# Tuning a nanobody against a CdiI immunity protein

This site poses a mixed chemical problem: aromatic and aliphatic side chains lie among acidic ones, so a binder must cover greasy surface while accommodating negative charge. The target is a CdiI immunity protein domain-containing protein from Burkholderiaceae. Every structure and outcome here is computed, not measured.

Target: MHPNESALNSPSEKEAGLNSDNLPWIHSFETYVDFISYVLLSAPDDFPYEDFLRDDQQMNLDKAFDELRNGLVFVETRVKGAEILSRLKSLLDDSFLAYQEGNESTAAHLLQDFEAAVLRASR

Starting nanobody: QVQLQESGGGLVQAGGSLRLSCAVSGSPIILMTMDWYRQAPGKQRELVASLRPFGSTEYADSVKGRFTITRDNAKNTVYLQMNSLKPEDTAVYYCHALRPRTRRLPEPQDYWGQGTQVTVSS

Predicted structure:
């Protein structure tokens, strides 16, 4: 499955103020890869504050990793095998845990390993 | 320091197309709102197109359907594709970046390019 990127160019209403767990720009493999970079630059606690969002809607570590997990549907269409997908899930879980434990260097390296594995899977 | 450098302006016939580029150094654009403004002689500077980090876009009514803002995060560059150009689009076009506040950067920052001239002849 290769969703049309025109969804990002559609001004159809994303009720961002009412749906804080939904990042409207993750709608394809390409925007998923962009989001990995965004998390690498921002985790664990330096996420940009967006003035159009309420305080309870601001991005944070937990929401970012929820989006990374949920967004694997866009990676799944490009991988050839359940074991690759299982490894991707493990890298995310380990990175998240390392961030929660304050092991930022370990967490970032795991997320970088995740990024590399996603890019390799895209062939 | 964050620097913005526009390119791609020039002289074009009505009905033609141009693509403006804004190369950004000093900060990744994926963290910023990127805009194009324009200013015709004797007029106030006006917003043309805006692209937020989450990918939502806004356009001035006068350019909707003709102009498209995009970005290439790997090249740290923002583009304005301008189609079906009219003499009324003649202006200096400016790239603008808004870096939102974060924990480490508690004050939002904005940056402007020096502008690129677009002239549309009838």
């Amino acid at each position: 499955m290769h969703p049309n990127e025109s969804a990002l160019n559609s001004p159809s209403e994303k009720e961002a103020g009412l749906n804080s767990d939904n990042l409207p720009w993750i709608h394809s493999f390409e925007t998923y890869v962009d989001f990995i970079s965004y998390v690498l630059l921002s985790a664990p606690d330096d996420f940009p504050y967006e003035d159009f969002l309420r305080d309870d809607q601001q991005m944070n570590l937990d929401k970012a990793f929820d989006e990374l997990r949920n967004g694997l549907v866009f990676v799944e269409t490009r991988v050839k095998g359940a074991e690759i997908l299982s490894r991707l899930k493990s890298l995310l879980d380990d990175s998240f845990l390392a961030y929660q434990e304050g092991n930022e260097s370990t967490a970032a390296h795991l997320l970088q390993d995740f990024e590399a594995a996603v890019l390799r899977a895209s062939r | 320091q964050v620097q913005l450098q526009e390119s791609g302006g020039g002289l074009v016939q009505a009905g033609g197309s141009l693509r403006l580029s804004c190369a950004v150094s000093g900060s990744p654009i994926i963290l910023m709102t990127m805009d194009w403004y324009r200013q015709a002689p004797g007029k106030q500077r006006e917003l043309v197109a805006s692209l937020r980090p989450f990918g939502s876009t806004e356009y001035a009514d006068s350019v909707k359907g003709r102009f498209t803002i995009t970005r290439d995060n790997a090249k740290n560059t923002v583009y304005l594709q301008m189609n079906s150009l009219k003499p009324e689009d003649t202006a200096v076009y400016y790239c603008h970046a808004l870096r939102p506040r974060t924990r480490r950067l508690p004050e939002p920052q904005d940056y402007w390019g020096q502008g690129t001239q677009v002239t549309v002849s009838s």

Numbering is sequential along each chain, not by an antibody scheme. Each candidate edits the parent, the best binder so far.

## Candidate 1

Glutamine goes in place of Gly55, which grazes target Trp25, and phenylalanine in place of Ser56, which has no steady contact. With these edits, the target is predicted to be engaged better, and both carry forward.

Neither newcomer makes steady contact. The pose shifts, and binder Phe54 trades target Glu50 for Asp34 and Phe35, so the benefit may be indirect.

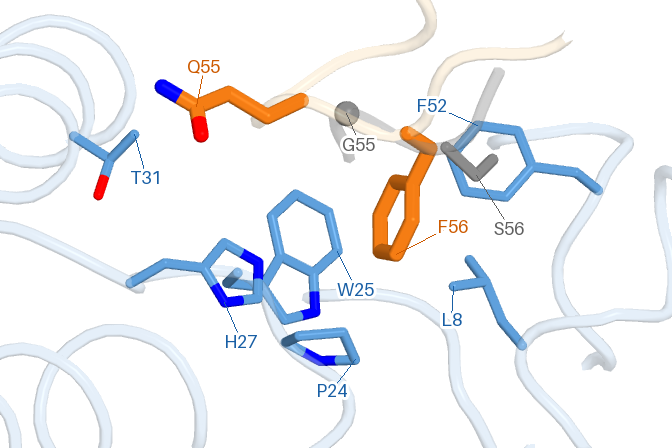
Gln55 and Phe56 near target Trp25 and Phe52, with old side chains gray, new ones orange and target residues blue. In every panel, a dashed line is a polar contact in that particular model; some don't hold up in repeat predictions, and the text doesn't count them.

## Candidate 2

Arginine goes in place of Leu31, which packs against target Tyr38 and Leu41, and lysine in place of Arg52, which rests on target Phe52. Here's what the pair does: it raises predicted affinity, giving a new parent.

Lys52 keeps the old contact. Arg31 retains leucine's packing, adds target Pro48, hydrogen-bonds to Ser42 and the Asp46 backbone, and forms a salt bridge with Asp46. Its greasy stem and charged tip plausibly suit this mixed patch, though the edits are not separated.

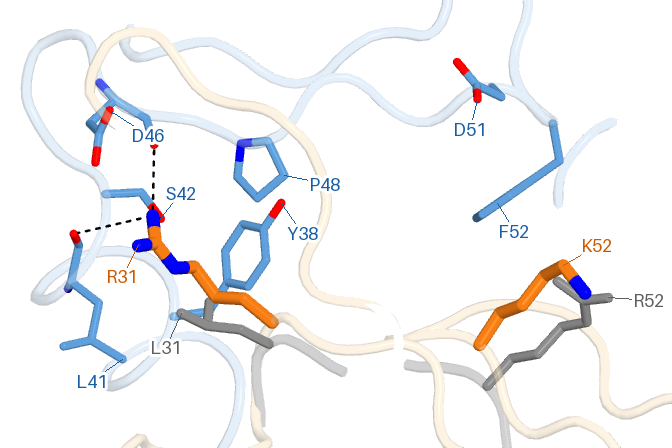
Arg31 and Lys52 with target Tyr38, Asp46 and Phe52.

## Candidate 3

Leucines go in place of Lys52 and Phe56, glutamine in place of Tyr59, and valine in place of Arg104. Lys52 touches target Phe52 and Arg104 holds target Asp46; the others lack steady contacts. The set probably makes a worse binder and is dropped.

In a shifted pose, both leucines touch target Phe52 and Val104 still holds Asp46. The contacts do not explain the decline.

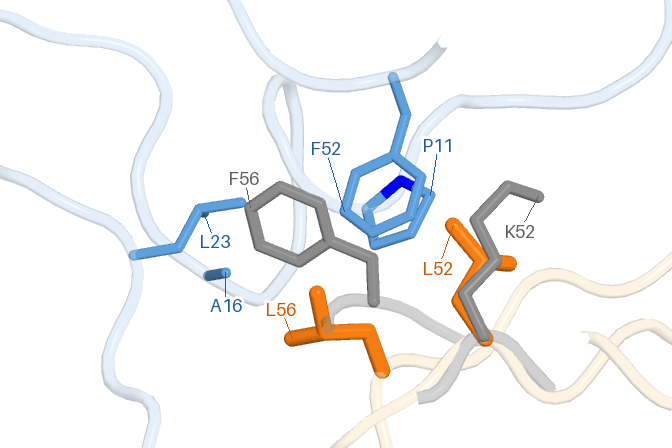
Leu52 and Leu56 near target Phe52, with the parent laid onto the new pose.

## Candidate 4

Tyrosines go in place of Thr102 and Arg104, both hydrogen-bonded to target Asp46. With them, modelled engagement is worse, so the parent stays.

Tyr102 touches only target Pro48, Tyr104 has no steady partner, and binder Arg31 loses its salt bridge as the pose moves. Two bulky rings may fit poorly around Asp46.

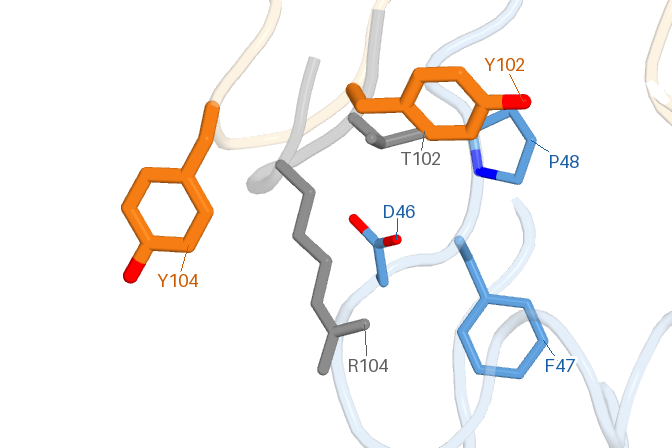
Tyr102 and Tyr104 with target Asp46 and Pro48.

## Candidate 5

Histidine goes in place of Pro28, which lies against target Leu41, and serine in place of Thr102, which contacts target Asp46 and Pro48. These edits leave predicted affinity about unchanged and are not kept.

His28 still meets Leu41. Ser102 loses Pro48 but preserves the hydrogen bond to Asp46, suggesting that the hydroxyl matters more than threonine's methyl.

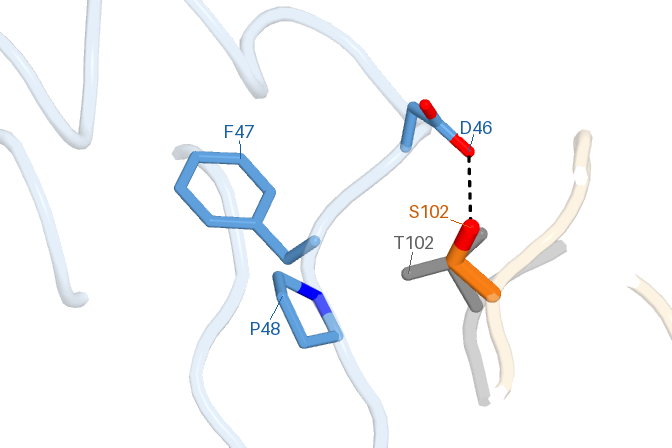
Ser102 near target Asp46 and Pro48, with the parent laid onto the new pose.

## Candidate 6

Histidine goes in place of Arg31, the partner of target Ser42 and Asp46, and valine in place of Glu58, which has no steady contact. The result is probably a worse binder and is set aside.

Val58 only brushes the target. His31 packs against target Tyr38 and Pro48 but loses arginine's polar bonds, likely because it is shorter and mostly uncharged.

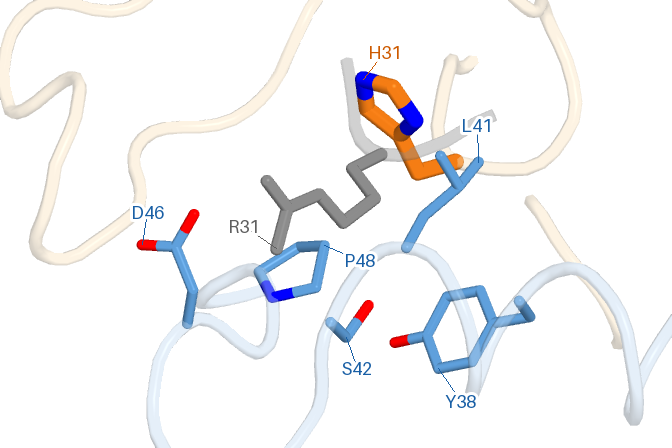
His31 with target Tyr38, Ser42, Asp46 and Pro48.

## Candidate 7

Leucines go in place of Ile30 and Arg31, both against target Tyr38; aspartate in place of Phe54, among target Trp25, Phe35 and Tyr38; and glycine in place of Gln55, on target Phe52. With these, predicted engagement is far worse, and none is kept.

The pose shifts, Leu31 makes no polar bonds, and Asp54 retains only target Trp25. A carboxylate probably suits these aromatic neighbours poorly, but the blame may be shared.

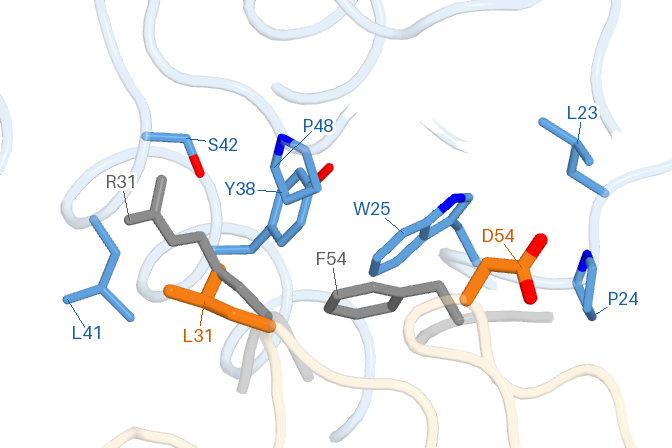
Leu31 and Asp54 with target Trp25, Tyr38 and Leu41.

## Candidate 8

Tyrosine goes in place of Phe54, asparagine in place of Glu58, proline in place of Arg101, and alanine in place of Gln109. Phe54 sits among target aromatics and Arg101 contacts target Tyr49; the others lack steady partners. Together they raise predicted affinity, and this becomes the parent.

The binder resettles, with Tyr54 against target Leu23, Pro24, Trp25, Phe52, Leu53 and Met59, while binder Pro53 and Phe56 also reach Phe52. Pro101 keeps a backbone hydrogen bond to Tyr49. Broader hydrophobic packing may explain the gain, though no edit is isolated.

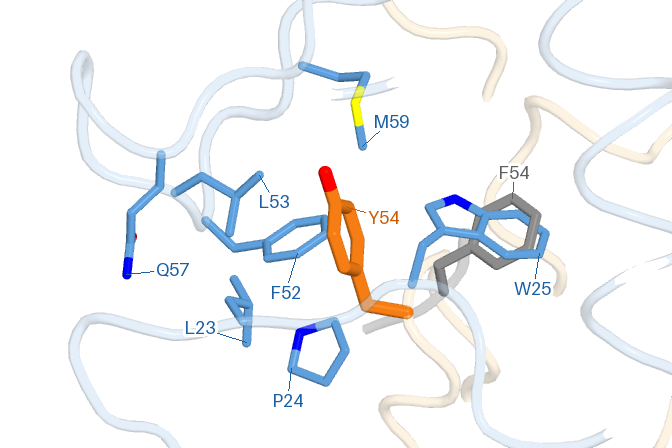
Tyr54 among target Leu23, Trp25, Phe52 and Met59.

## Candidate 9

Leucine goes in place of Ile30 and serine in place of Tyr54, both on target Trp25. Aspartates go in place of Arg31 and Arg103, which pair with target Asp46 and Asp45 respectively. The forecast is a far worse binder, so the parent stays.

No reliable pose emerges. Charge repulsion and the missing ring are plausible causes.

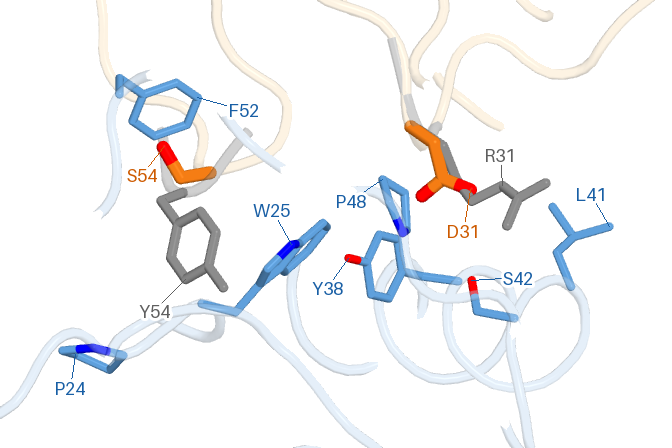
Ser54 and Asp31 near target Trp25 and Tyr38, laid onto the parent's pose.

## Candidate 10

Aspartates go in place of Arg31, Thr57 and Pro100, and arginine in place of Lys52. The old residues touch target Asp46, Glu15 (faintly), Glu50 and Phe52 respectively, among others. With these edits, computed engagement is far worse, and they are discarded.

The binder cannot be placed with confidence. Three new carboxylates probably repel the target's acids.

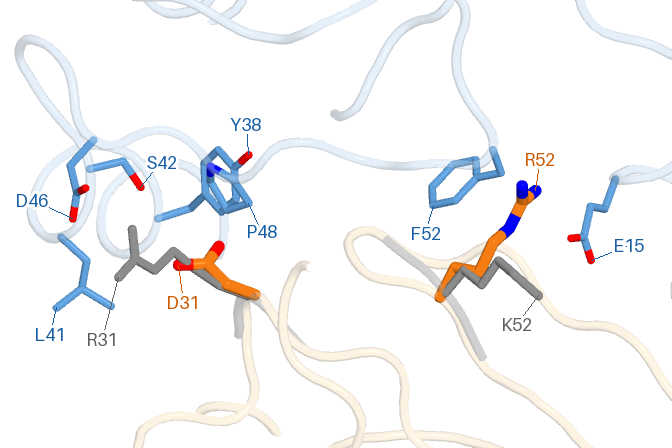
Asp31 and Arg52 near target Asp46 and Phe52, laid onto the parent's pose.

## Candidate 11

Proline goes in place of Tyr54, glycines in place of Gln55 and Arg104, and arginine in place of Pro101. The old residues contact the target's Trp25 patch, His27 and Thr31, Asp46, and Tyr49 respectively. The set lowers predicted affinity sharply and is dropped.

Backbone bonds at 101 and 104 survive a pose shift, but Pro54 reaches only target Trp25 and Phe35, and Gly55 hardly makes contact. Lost packing is the likely cost.

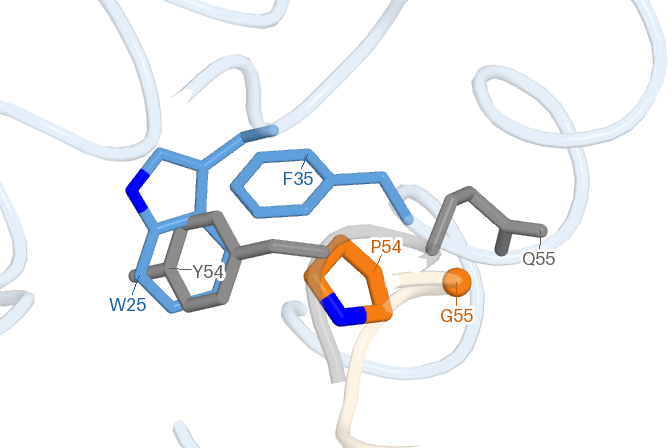
Pro54 and Gly55 with target Trp25 and Phe35, the parent laid onto the new pose.

## Candidate 12

Isoleucine goes in place of Arg31, which bridges to target Asp46, and arginine in place of Tyr54, in the target's hydrophobic patch. This is probably a far worse binder, and the parent stays.

Ile31 packs but makes no polar bonds. In the shifted pose, Arg54 gains a salt bridge to target Glu50 yet gives up most of tyrosine's packing. Positive charge apparently helps only where it fits.

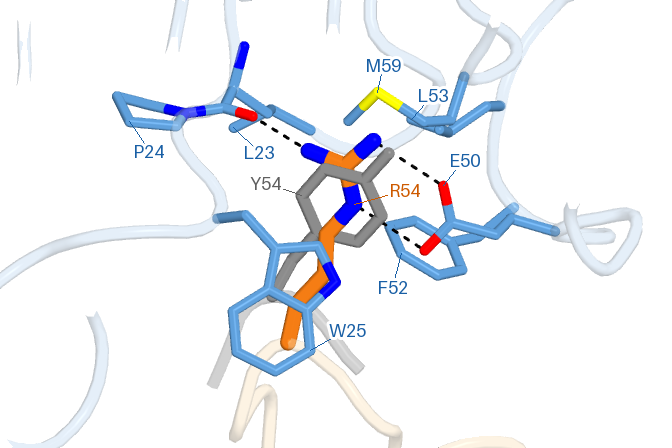
Arg54 with target Leu23, Trp25 and Glu50.

## Candidate 13

Leucine goes in place of Pro53, alanine in place of Thr57, valine in place of Pro101, and lysine in place of Arg103. The old residues touch target Phe52, Ser12 and Glu15 (faintly), Tyr49, and Asp45 and Asp46 respectively. With these, predicted engagement is worse, and none carries forward.

Lys103 keeps the Asp45 salt bridge and Val101 the backbone bond. However, Leu53 moves to target Tyr38, and binder Tyr54 loses target Leu23 and Pro24. Pro53 may help shape this loop.

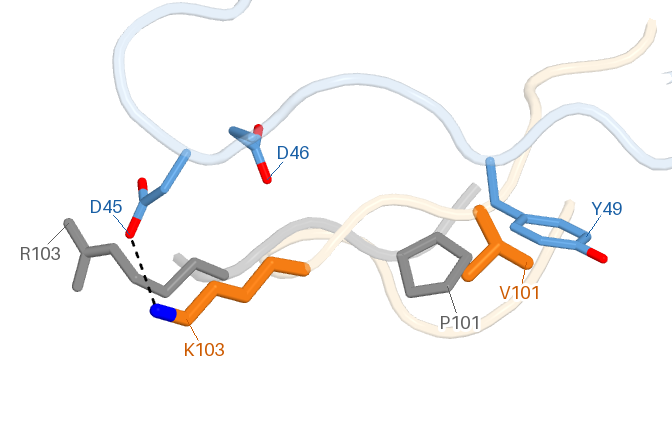
Lys103 and Val101 with target Asp45, Asp46 and Tyr49.

## Candidate 14

Glutamine goes in place of Phe56, which lies against target Glu15, Leu23 and Phe52, and methionine in place of Arg104, on target Asp46. Predicted affinity stays about the same, and the parent is retained.

Gln56 makes only glancing contact, while Met104 preserves the packing and backbone bond to Asp46. Neither the ring at 56 nor the charge at 104 seems essential.

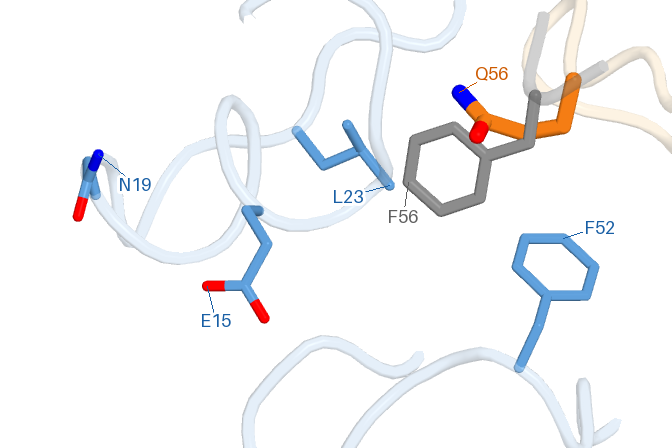
Gln56 near target Glu15, Leu23 and Phe52.

## Candidate 15

Threonine goes in place of Ile30, glutamine in place of Phe56, alanine in place of Pro100, and leucine in place of Pro101. The old residues touch target Trp25 and Tyr38, Phe52, Pro48 and Glu50, and Tyr49 respectively, among others. The expectation is a far worse binder, and the set is dropped.

No dependable pose is found. Since Gln56 is tolerated in candidate 14, suspicion falls on reduced packing at 30 and a loop loosened by losing two prolines.

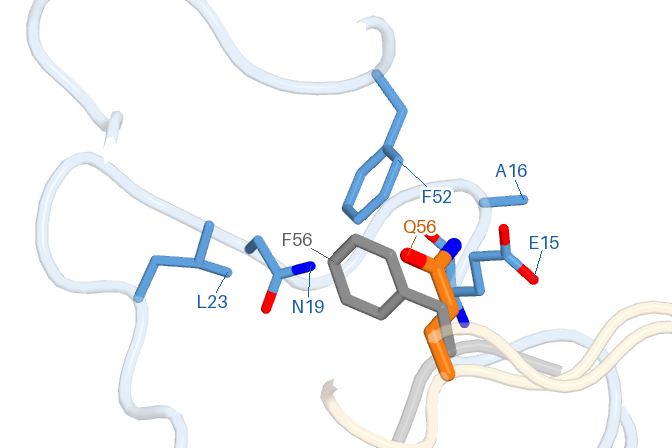
Gln56 near target Leu23 and Phe52, laid onto the parent's pose.

## What this target wants

The best design is candidate 8, which includes the edits of candidates 1 and 2. It has a confidently modelled interface and is predicted to bind far better than the start.

Final nanobody: QVQLQESGGGLVQAGGSLRLSCAVSGSPIIRMTMDWYRQAPGKQRELVASLKPYQFTNYADSVKGRFTITRDNAKNTVYLQMNSLKPEDTAVYYCHALRPPTRRLPEPADYWGQGTQVTVSS

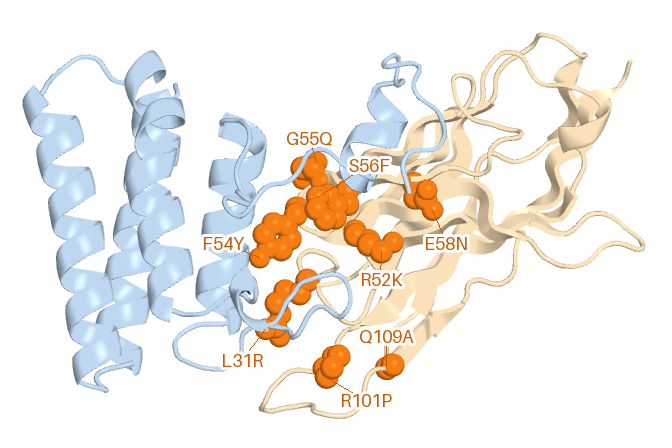
The final complex, target pale blue and binder pale orange, with side chains that differ from the start as orange spheres.

The predictions favor two binder anchors: arginine at 31, spanning target Tyr38 to Asp46, and an aromatic ring at 54, with tyrosine covering the patch around target Trp25 and Phe52. Binder Ile30 and Pro53 add supporting packing.

In CDR3, they favor Pro100 against target Pro48, a backbone bond from 101 to target Tyr49, a small hydroxyl side chain at 102 for target Asp46, and a positive charge at 103 for target Asp45. Binder positions 28, 56 and 104 appear more forgiving.

Although edits always came in groups, the predictions argue against carboxylates facing the target's acids, small or charged residues at 54, loss of arginine at 31, and bulky rings at both 102 and 104.